The surface this nanobody covers is a mostly helical patch of mixed polar and nonpolar side chains. It belongs to a Cyanophyceae protein annotated as "P pilus assembly/Cpx signaling pathway, periplasmic inhibitor/zinc-resistance associated protein". All structures, and all verdicts on whether binding rises, falls or holds, are computed rather than measured.

Target sequence: MNKLFSALVLSGFVWMGSASLALSQSAPPPDLSLIGAEDANKLGLTPPQIKGIVQLQKQIHSNIEGILTPPQLQKFQASLSQGATTRDALKSADLNIRQKVRVKNVMEGAIAELKTILTPAQFAEIQAKLQ

Starting nanobody: QVQLQESGGGLVQAGGSLRLSCAASGSTDDFISMGWYRQAPGKEREQVAGISGYGSTSYADSVKGRFTISRDNDTVYLQMNSLKPEDTAVYYCAARDYNGGGTSSGYNYWGQGTQVTVSS

This is the structural model for those sequences.
């Protein structure tokens, strides 16, 4: 559980619900794929790593969609039907501050899980892009 | 590996109807979204219709009210009614999954295309 709160102090965390960390919520929404296909190809991932990352990506989508209200989910899904990126689709849902904190927490947990799937060297190569 | 296969194209008189199908290996529930695109000679490829994982749909203005996208487990359909010569094109099925596709505006799986020709 603590992993959901540990990594992103300056990008606005908490966890702990620190109000100052929540203020960074004006940043653009995250990309729900976590890492892009091109970056993933550069890492030389093994088949088990690929399988683990795909499951993680599915879990991120499920968790994020569970945060959205029904009208927001409609906007998100309509945007996806038009071919928008998941970042732009999430932007179209116009999240409130509490939802942005929940999304940030989902992404922090996802990064922690990704770290258990990748080797330390692989994780280091992409760490700056996960912010 | 995901494979998409279109069927249902052909030659039809203006005012007629066609139903395109796109069979996916596995279930269409594995995709964030799917779409139908078309490309006429000398023109850029354009999205004709799209459908999200939860069933939300979108349509190009030129086909609204005439075309309907739908899906079931492993197949996505495009019902095309009141066809016009301007609808003549190669029609492509496209899809994207949770991997990578969310970081680009493009789809990462495409069928080979099926020709639709509408004679006046």
């Amino acid at each position: 559980m603590n992993k959901l709160f540990s990594a992103l102090v300056l990008s606005g965390f908490v966890w702990m619900g620190s109000a100052s960390l929540a203020l960074s919520q004006s940043a653009p929404p995250p990309d729900l794929s976590l890492i892009g296909a091109e970056d993933a190809n550069k890492l030389g991932l093994t088949p088990p790593q690929i399988k683990g990352i795909v499951q993680l990506q599915k879990q991120i989508h499920s968790n994020i969609e569970g945060i959205l209200t029904p009208p927001q989910l409609q906007k998100f899904q309509a945007s996806l039907s038009q071919g928008a990126t998941t970042r732009d689709a999430l932007k179209s849902a116009d999240l409130n501050i509490r939802q942005k904190v929940r999304v940030k927490n989902v992404m922090e947990g996802a990064i922690a899980e990704l770290k258990t799937i990748l080797t330390p060297a692989q994780f280091a190569e992409i760490q700056a892009k996960l912010q | 590996q995901v494979q998409l296969q279109e069927s249902g194209g052909g030659l039809v008189q203006a005012g007629g109807s066609l139903r395109l199908s796109c069979a996916a290996s596995g279930s269409t529930d594995d995709f964030i979204s799917m779409g139908w695109y078309r490309q006429a000679p000398g023109k850029e490829r354009e999205q004709v219709a799209g459908i999200s994982g939860y069933g939300s749909t979108s349509y190009a203005d030129s086909v609204k009210g005439r075309f309907t996208i739908s899906r079931d487990n492993d197949t996505v359909y495009l019902q095309m009614n009141s066809l016009k010569p301007e609808d003549t094109a190669v029609y492509y099925c496209a899809a994207r999954d949770y991997n990578g596709g969310g970081t680009s505006s493009g789809y990462n799986y495409w069928g080979q295309g099926t020709q639709v020709t509408v004679s006046s």

Numbering runs sequentially along each chain, not by an antibody scheme. Each trial mutates the reference, the best nanobody so far, and is compared with it.

Is the Ile32→Leu/Ser33→Gly/Gly53→Asn variant predicted to bind the target more strongly? No, it appears to bind far more weakly. In the reference, CDR1's Ile32 rests against target His61 and Leu80, and the binder's Ser33 hydrogen-bonds to the Leu80 backbone, while CDR2's Gly53 only grazes target Gln77. The variant cannot be placed reliably. Disturbing the CDR1 contacts is a plausible cause, but no single mutation can be blamed.

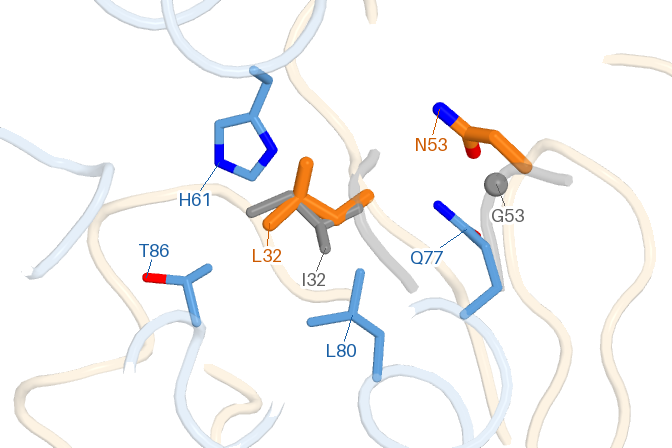
Ile32→Leu and Gly53→Asn are overlaid on the reference pose, with old side chains gray, new ones orange, and target His61, Gln77 and Leu80 blue. Dashes in these pictures mark polar contacts in a single prediction; the discussion ignores those that don't recur across predictions.

What's the likely effect of Tyr54→Gly? Likely a gain in binding, and this variant becomes the reference. The CDR2 tyrosine hydrogen-bonds to target Glu65 and lies against Glu65, Leu73 and Gln77. Glycine keeps only the backbone hydrogen bond to Gln77, while the binder's Gly101 backbone gains one to target Ser33. Shedding contacts does not explain a gain; perhaps glycine lets the loop settle more comfortably.

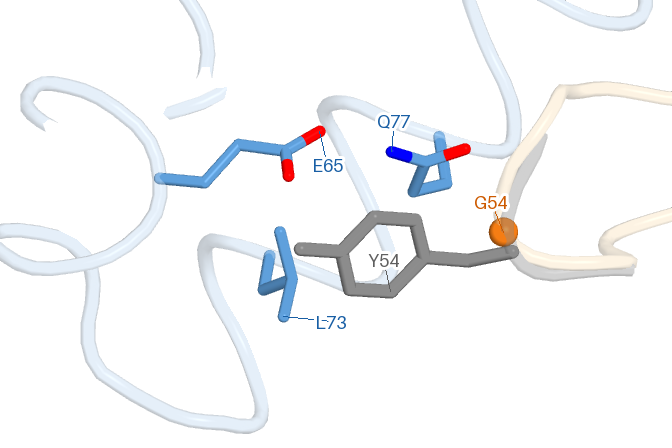
Tyr54→Gly is shown beside target Glu65, Leu73 and Gln77.

Does Tyr107→Phe leave binding intact? No, it is predicted to impair binding. Either ring at this CDR3 position sits against target Gly83, but the new bond between binder Gly101 and target Ser33 disappears. Removing the hydroxyl may therefore act indirectly, through the loop's shape.

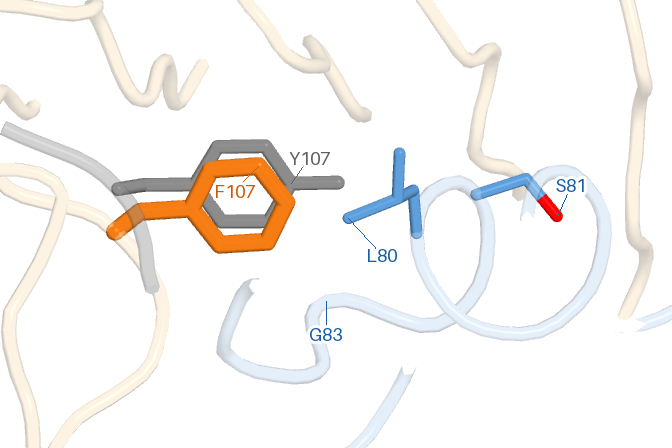
Tyr107→Phe is shown with target Leu80, Ser81 and Gly83.

Is the Tyr98→Lys variant predicted to bind more strongly? No, it appears to bind much more weakly. CDR3's Tyr98 lies across target Gln57, Lys58 and His61, with a backbone hydrogen bond to Gln57, whereas the lysine variant has no dependable pose. Lysine probably suffers both from lacking a broad ring and from bringing positive charge near target Lys58.

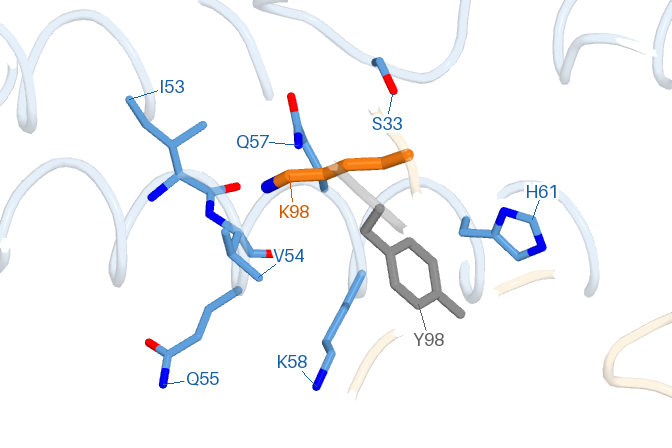
Tyr98→Lys is overlaid on the reference pose near target Gln57, Lys58 and His61.

What's the likely effect of Gly54→Phe? Likely a large loss in binding. Glycine's backbone bonds to target Gln77, but with phenylalanine no convincing complex emerges. A ring may be a burden at this CDR2 position, one that the original tyrosine partly offsets by hydrogen-bonding to target Glu65.

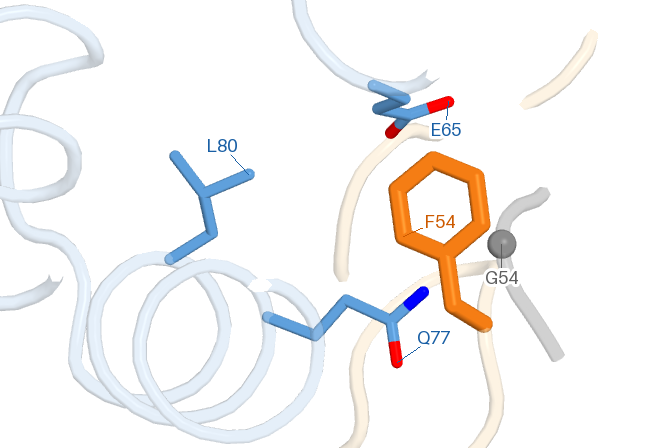
Gly54→Phe is shown with target Glu65, Gln77 and Leu80.

Does Asn99→Leu/Gly101→Ile leave binding intact? Yes, and it is predicted to improve it, so both CDR3 mutations are kept. Where Asn99 only skims the target, Leu99 nestles against target Gly36, Ala37 and Val54, and its backbone bonds to target Ser33 and Ala37. Ile101 trades glycine's bond to that serine for contact with Gly36 and Ala37. Aliphatic side chains seem to suit this nonpolar patch, though their separate contributions are unknown.

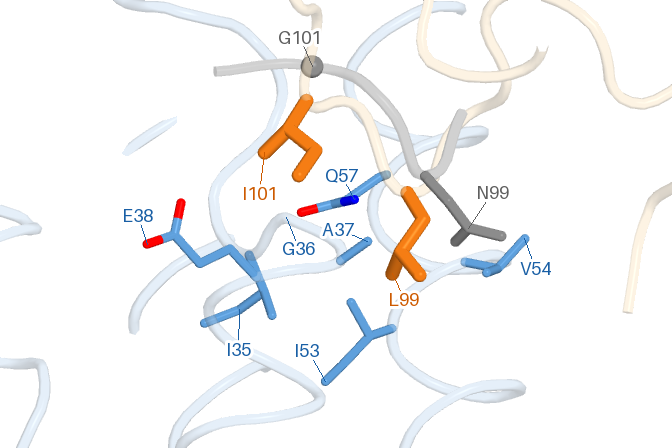
Asn99→Leu/Gly101→Ile is shown with target Ile35, Gly36, Ala37 and Val54.

Is the Asp30→Tyr/Gly50→Arg/Tyr107→Ser variant predicted to bind more strongly? No, it appears far weaker, and its placement is uncertain. The mutations remove Asp30's salt bridge to target Lys58, put a long cation where Gly50 brushes target Ser81, and take away the ring on target Gly83. Any of these could be responsible.

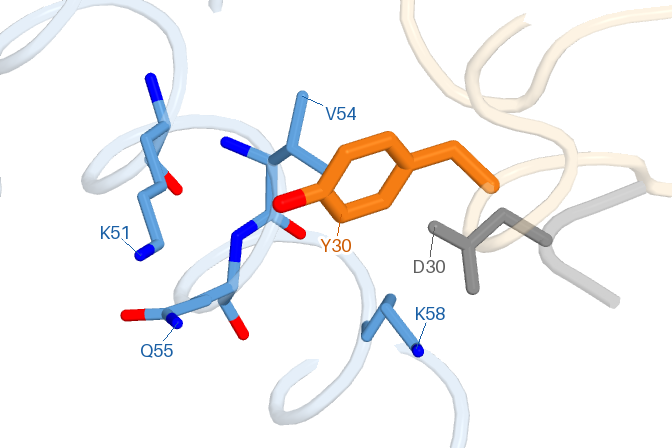
Asp30→Tyr is overlaid on the reference pose near target Lys51, Val54, Gln55 and Lys58.

What's the likely effect of Gly53→Tyr/Ser56→Gly/Tyr98→Trp? Likely a gain in binding, and all three enter the reference. Unlike glycine, Tyr53 fits against target His61, Glu65, Gln77 and Leu80, hydrogen-bonding to Glu65 and Gln77. Trp98 keeps tyrosine's contacts and also reaches target Val54, while Gly56 largely lets go of Gln77.

The pose shifts, adding hydrogen bonds from binder Ser52 and Ser58 to target Gln77 and Ser81, respectively, and easing Leu99 off target Ala37. The two larger aromatics plausibly fill unused space, but this trial alone cannot divide the credit.

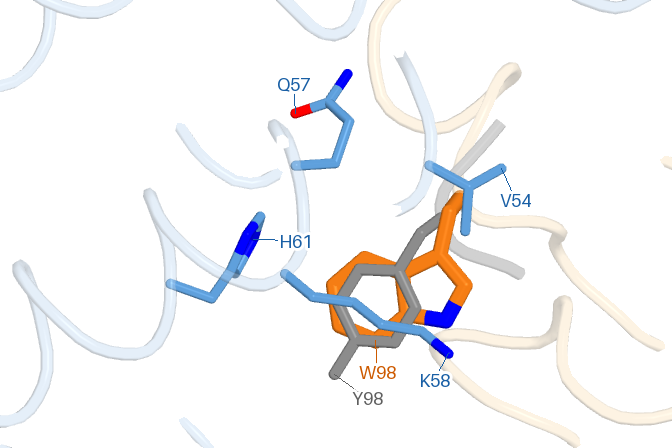
Tyr98→Trp is shown with target Val54, Gln57, Lys58 and His61.

Does Tyr53→Asp leave binding intact? No, it is predicted to impair binding severely, leaving no trustworthy pose. Aspartate lacks the ring that spans target His61 and Leu80, and its negative charge probably repels target Glu65, tyrosine's hydrogen-bond partner.

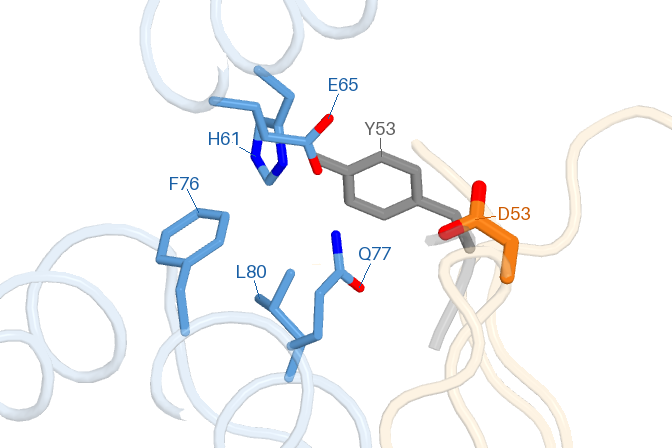
Tyr53→Asp is shown with target His61, Glu65, Gln77 and Leu80.

Is the Ile32→Leu/Tyr53→Phe/Thr103→Ser variant predicted to bind more strongly? No, it appears to bind far more weakly. Leu32 still meets target His61 and Leu80, and binder residue 103 remains marginal. Phe53, however, holds no stable contact. This suggests that tyrosine's hydroxyl anchors the ring through target Glu65 and Gln77, although the other mutations may contribute.

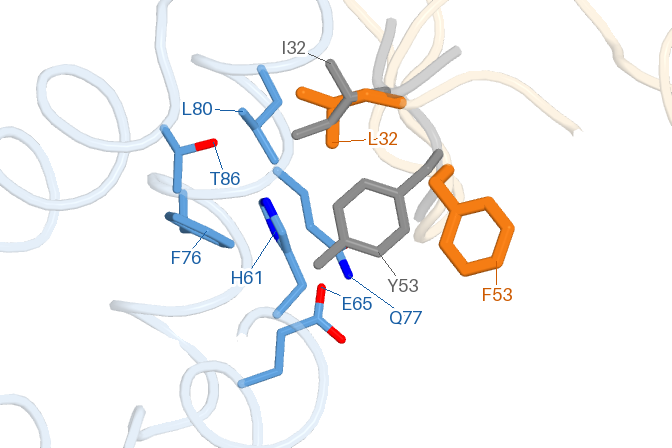
Tyr53→Phe and Ile32→Leu are shown with target His61, Glu65, Gln77 and Leu80.

What's the likely effect of Arg96→Lys? Likely a loss in binding. At this CDR3 position both residues hydrogen-bond to the backbone of target Gly83, so the contacts do not explain the difference. Arginine's flat group, with its several donors, may offer better geometry.

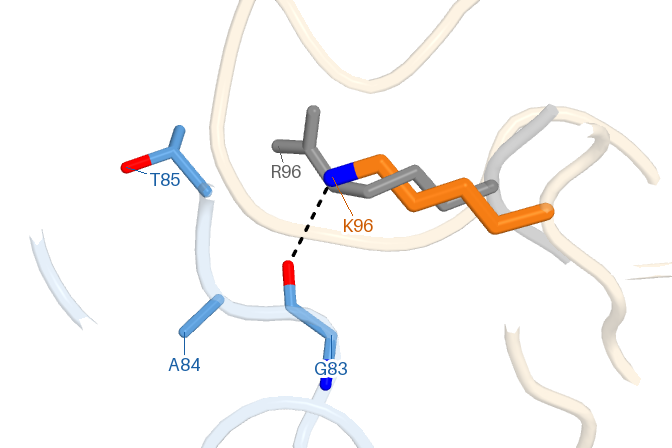
Arg96→Lys is shown beside target Gly83, Ala84 and Thr85.

Does Ser58→Asn/Tyr107→Phe leave binding intact? Yes, predicted binding is essentially untouched, and the reference stays. Like serine, CDR2's Asn58 hydrogen-bonds to target Ser81 and leans on Gln82. Phe107 loses tyrosine's bond to the Ser81 backbone but touches target Gln82 as well as Gly83. The earlier penalty for phenylalanine may be offset here, or may depend on the pose.

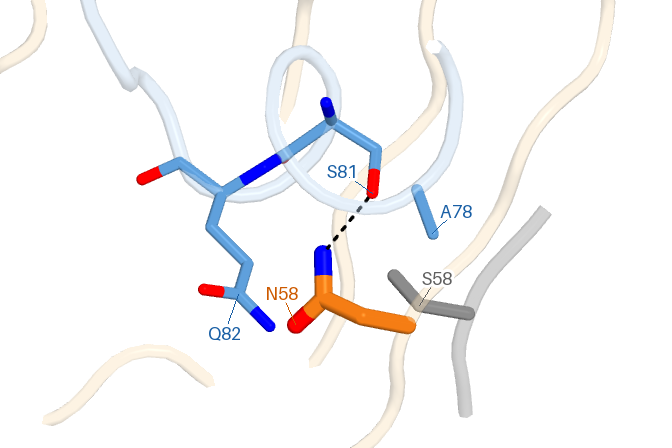
Ser58→Asn is shown with target Ala78, Ser81 and Gln82.

Is the Ser58→Asn/Gly100→Asn variant predicted to bind more strongly? No, it appears comparable, and neither mutation is kept. Asn58 retains the backbone bond to target Ser81 and turns its side-chain bond to Gln82, while Asn100 stays peripheral. Binder Leu99 and Ile101 gain backbone bonds to target Ala37 and Thr86, respectively, so extra contacts need not mean stronger predicted binding.

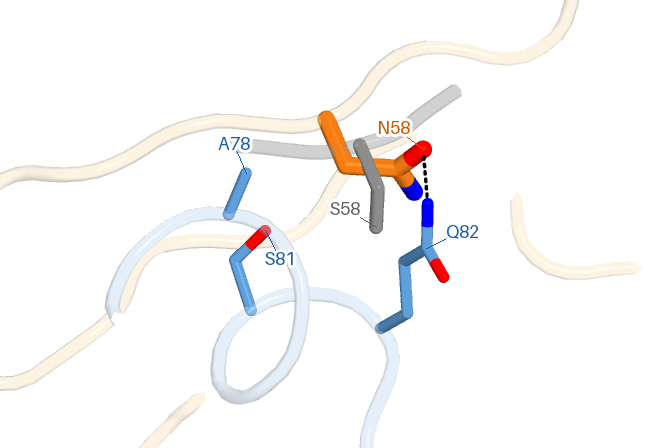
Ser58→Asn appears beside target Ala78, Ser81 and Gln82.

What's the likely effect of Tyr53→His? Likely a loss in binding. Histidine merely brushes target Gln77, giving up tyrosine's packing and hydrogen bonds. Binder Trp98 also loses target Val54, although Arg96 gains a bond to the backbone of target Ala84. The smaller ring is probably too short to bridge Glu65 and Gln77.

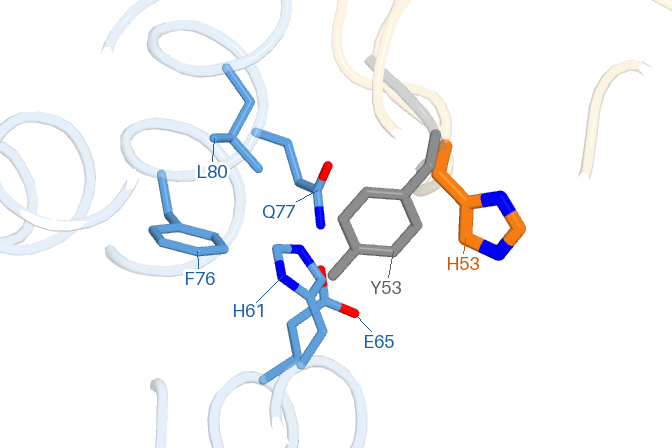
Tyr53→His is shown with target His61, Glu65, Gln77 and Leu80.

Does Ser52→Ile/Gly102→His/Gly106→His leave binding intact? No, it is predicted to impair binding greatly. Ile52 keeps serine's packing but loses its hydrogen bonds to target Gln77. His106 loses glycine's backbone bond to target Gly83, and already marginal position 102 has no lasting contact. The pose also moves, breaking the bonds from binder Ser33 to target Leu80 and binder Tyr53 to target Glu65. Added bulk may be displacing the whole network.

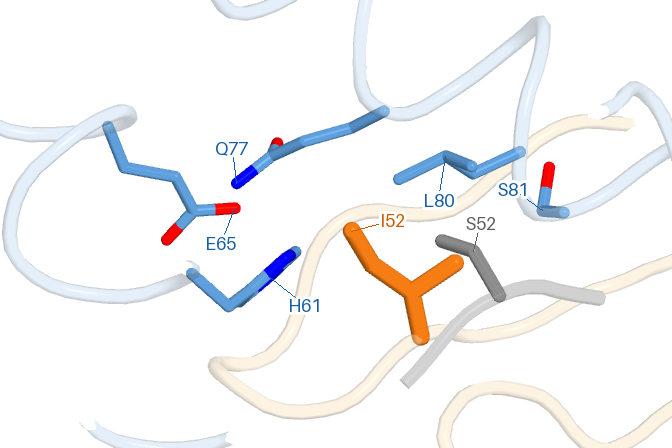
Ser52→Ile is shown with target Gln77, Leu80 and Ser81.

Is the Gly56→Tyr/Thr57→Ser/Gly102→Ile variant predicted to bind more strongly? No, it appears to bind more weakly. Tyr56 gains contact with target Gln74 and Gln77, while Ser57 and Ile102 stay at the fringe. However, binder Ser52 loses its bond to the Gln77 backbone, and binder Ser58 loses its backbone bond to target Ser81 and its contact with Gln82. The new packing seemingly cannot repay the disturbance to CDR2.

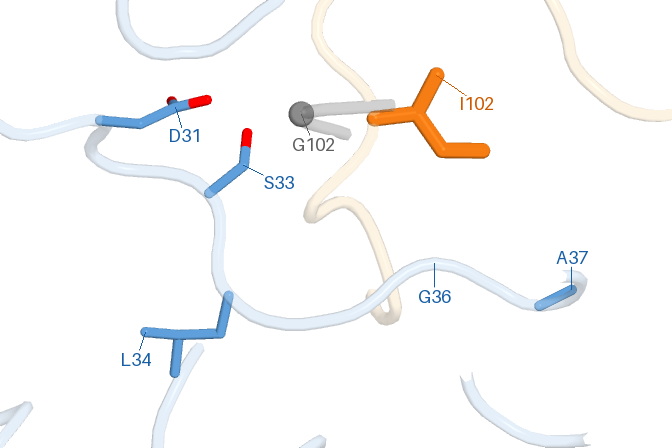
Gly102→Ile is shown with target Asp31, Ser33 and Leu34.

The best design overall carries Gly53→Tyr/Tyr54→Gly/Ser56→Gly/Tyr98→Trp/Asn99→Leu/Gly101→Ile. It is predicted to bind far better than the starting nanobody, with a confidently modelled interface.

Final sequence: QVQLQESGGGLVQAGGSLRLSCAASGSTDDFISMGWYRQAPGKEREQVAGISYGGGTSYADSVKGRFTISRDNDTVYLQMNSLKPEDTAVYYCAARDWLGIGTSSGYNYWGQGTQVTVSS

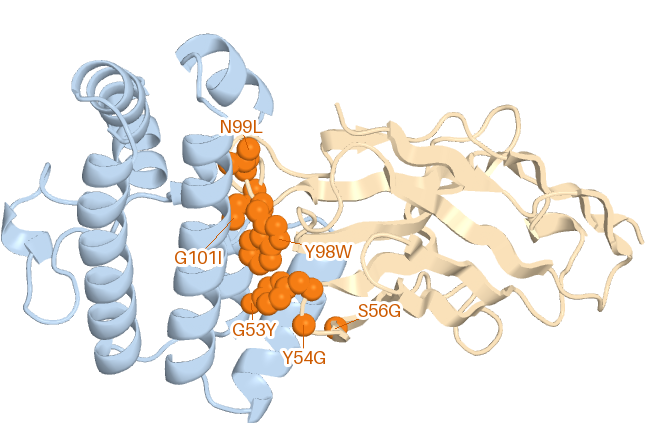
The final complex shows the target in pale blue and the binder in pale orange, with side chains that differ from the start as orange spheres.

Against this target, the predictions favor two aromatic anchors. Binder position 53 needs tyrosine's ring and hydroxyl to engage target His61, Glu65, Gln77 and Leu80, while position 98 suits a broad ring such as tryptophan across target Val54, Gln57, Lys58 and His61. Aliphatic residues at 99 and 101 are favored as a pair, with Leu99 ending up against target Ile35, Gly36, Ile53 and Val54.

Around these, the favored binder keeps Ile32 on target His61 and Leu80, and a CDR1 aspartate opposite target Lys58 (Asp29 in the final model, Asp30 earlier). Its Ser33, Gln47, Ser52, Gly54, Ser58, Arg96, Gly106 and Tyr107 hydrogen-bond along the target from Gln77 to Gly83, and position 58 also appears to tolerate asparagine.

The predictions argue against lysine at binder position 96 or 98, aspartate or histidine at 53, and a ring at 54. Less certainly, because those mutations come in combinations, they also disfavor phenylalanine at 53 and added bulk at 52, 56 and 106.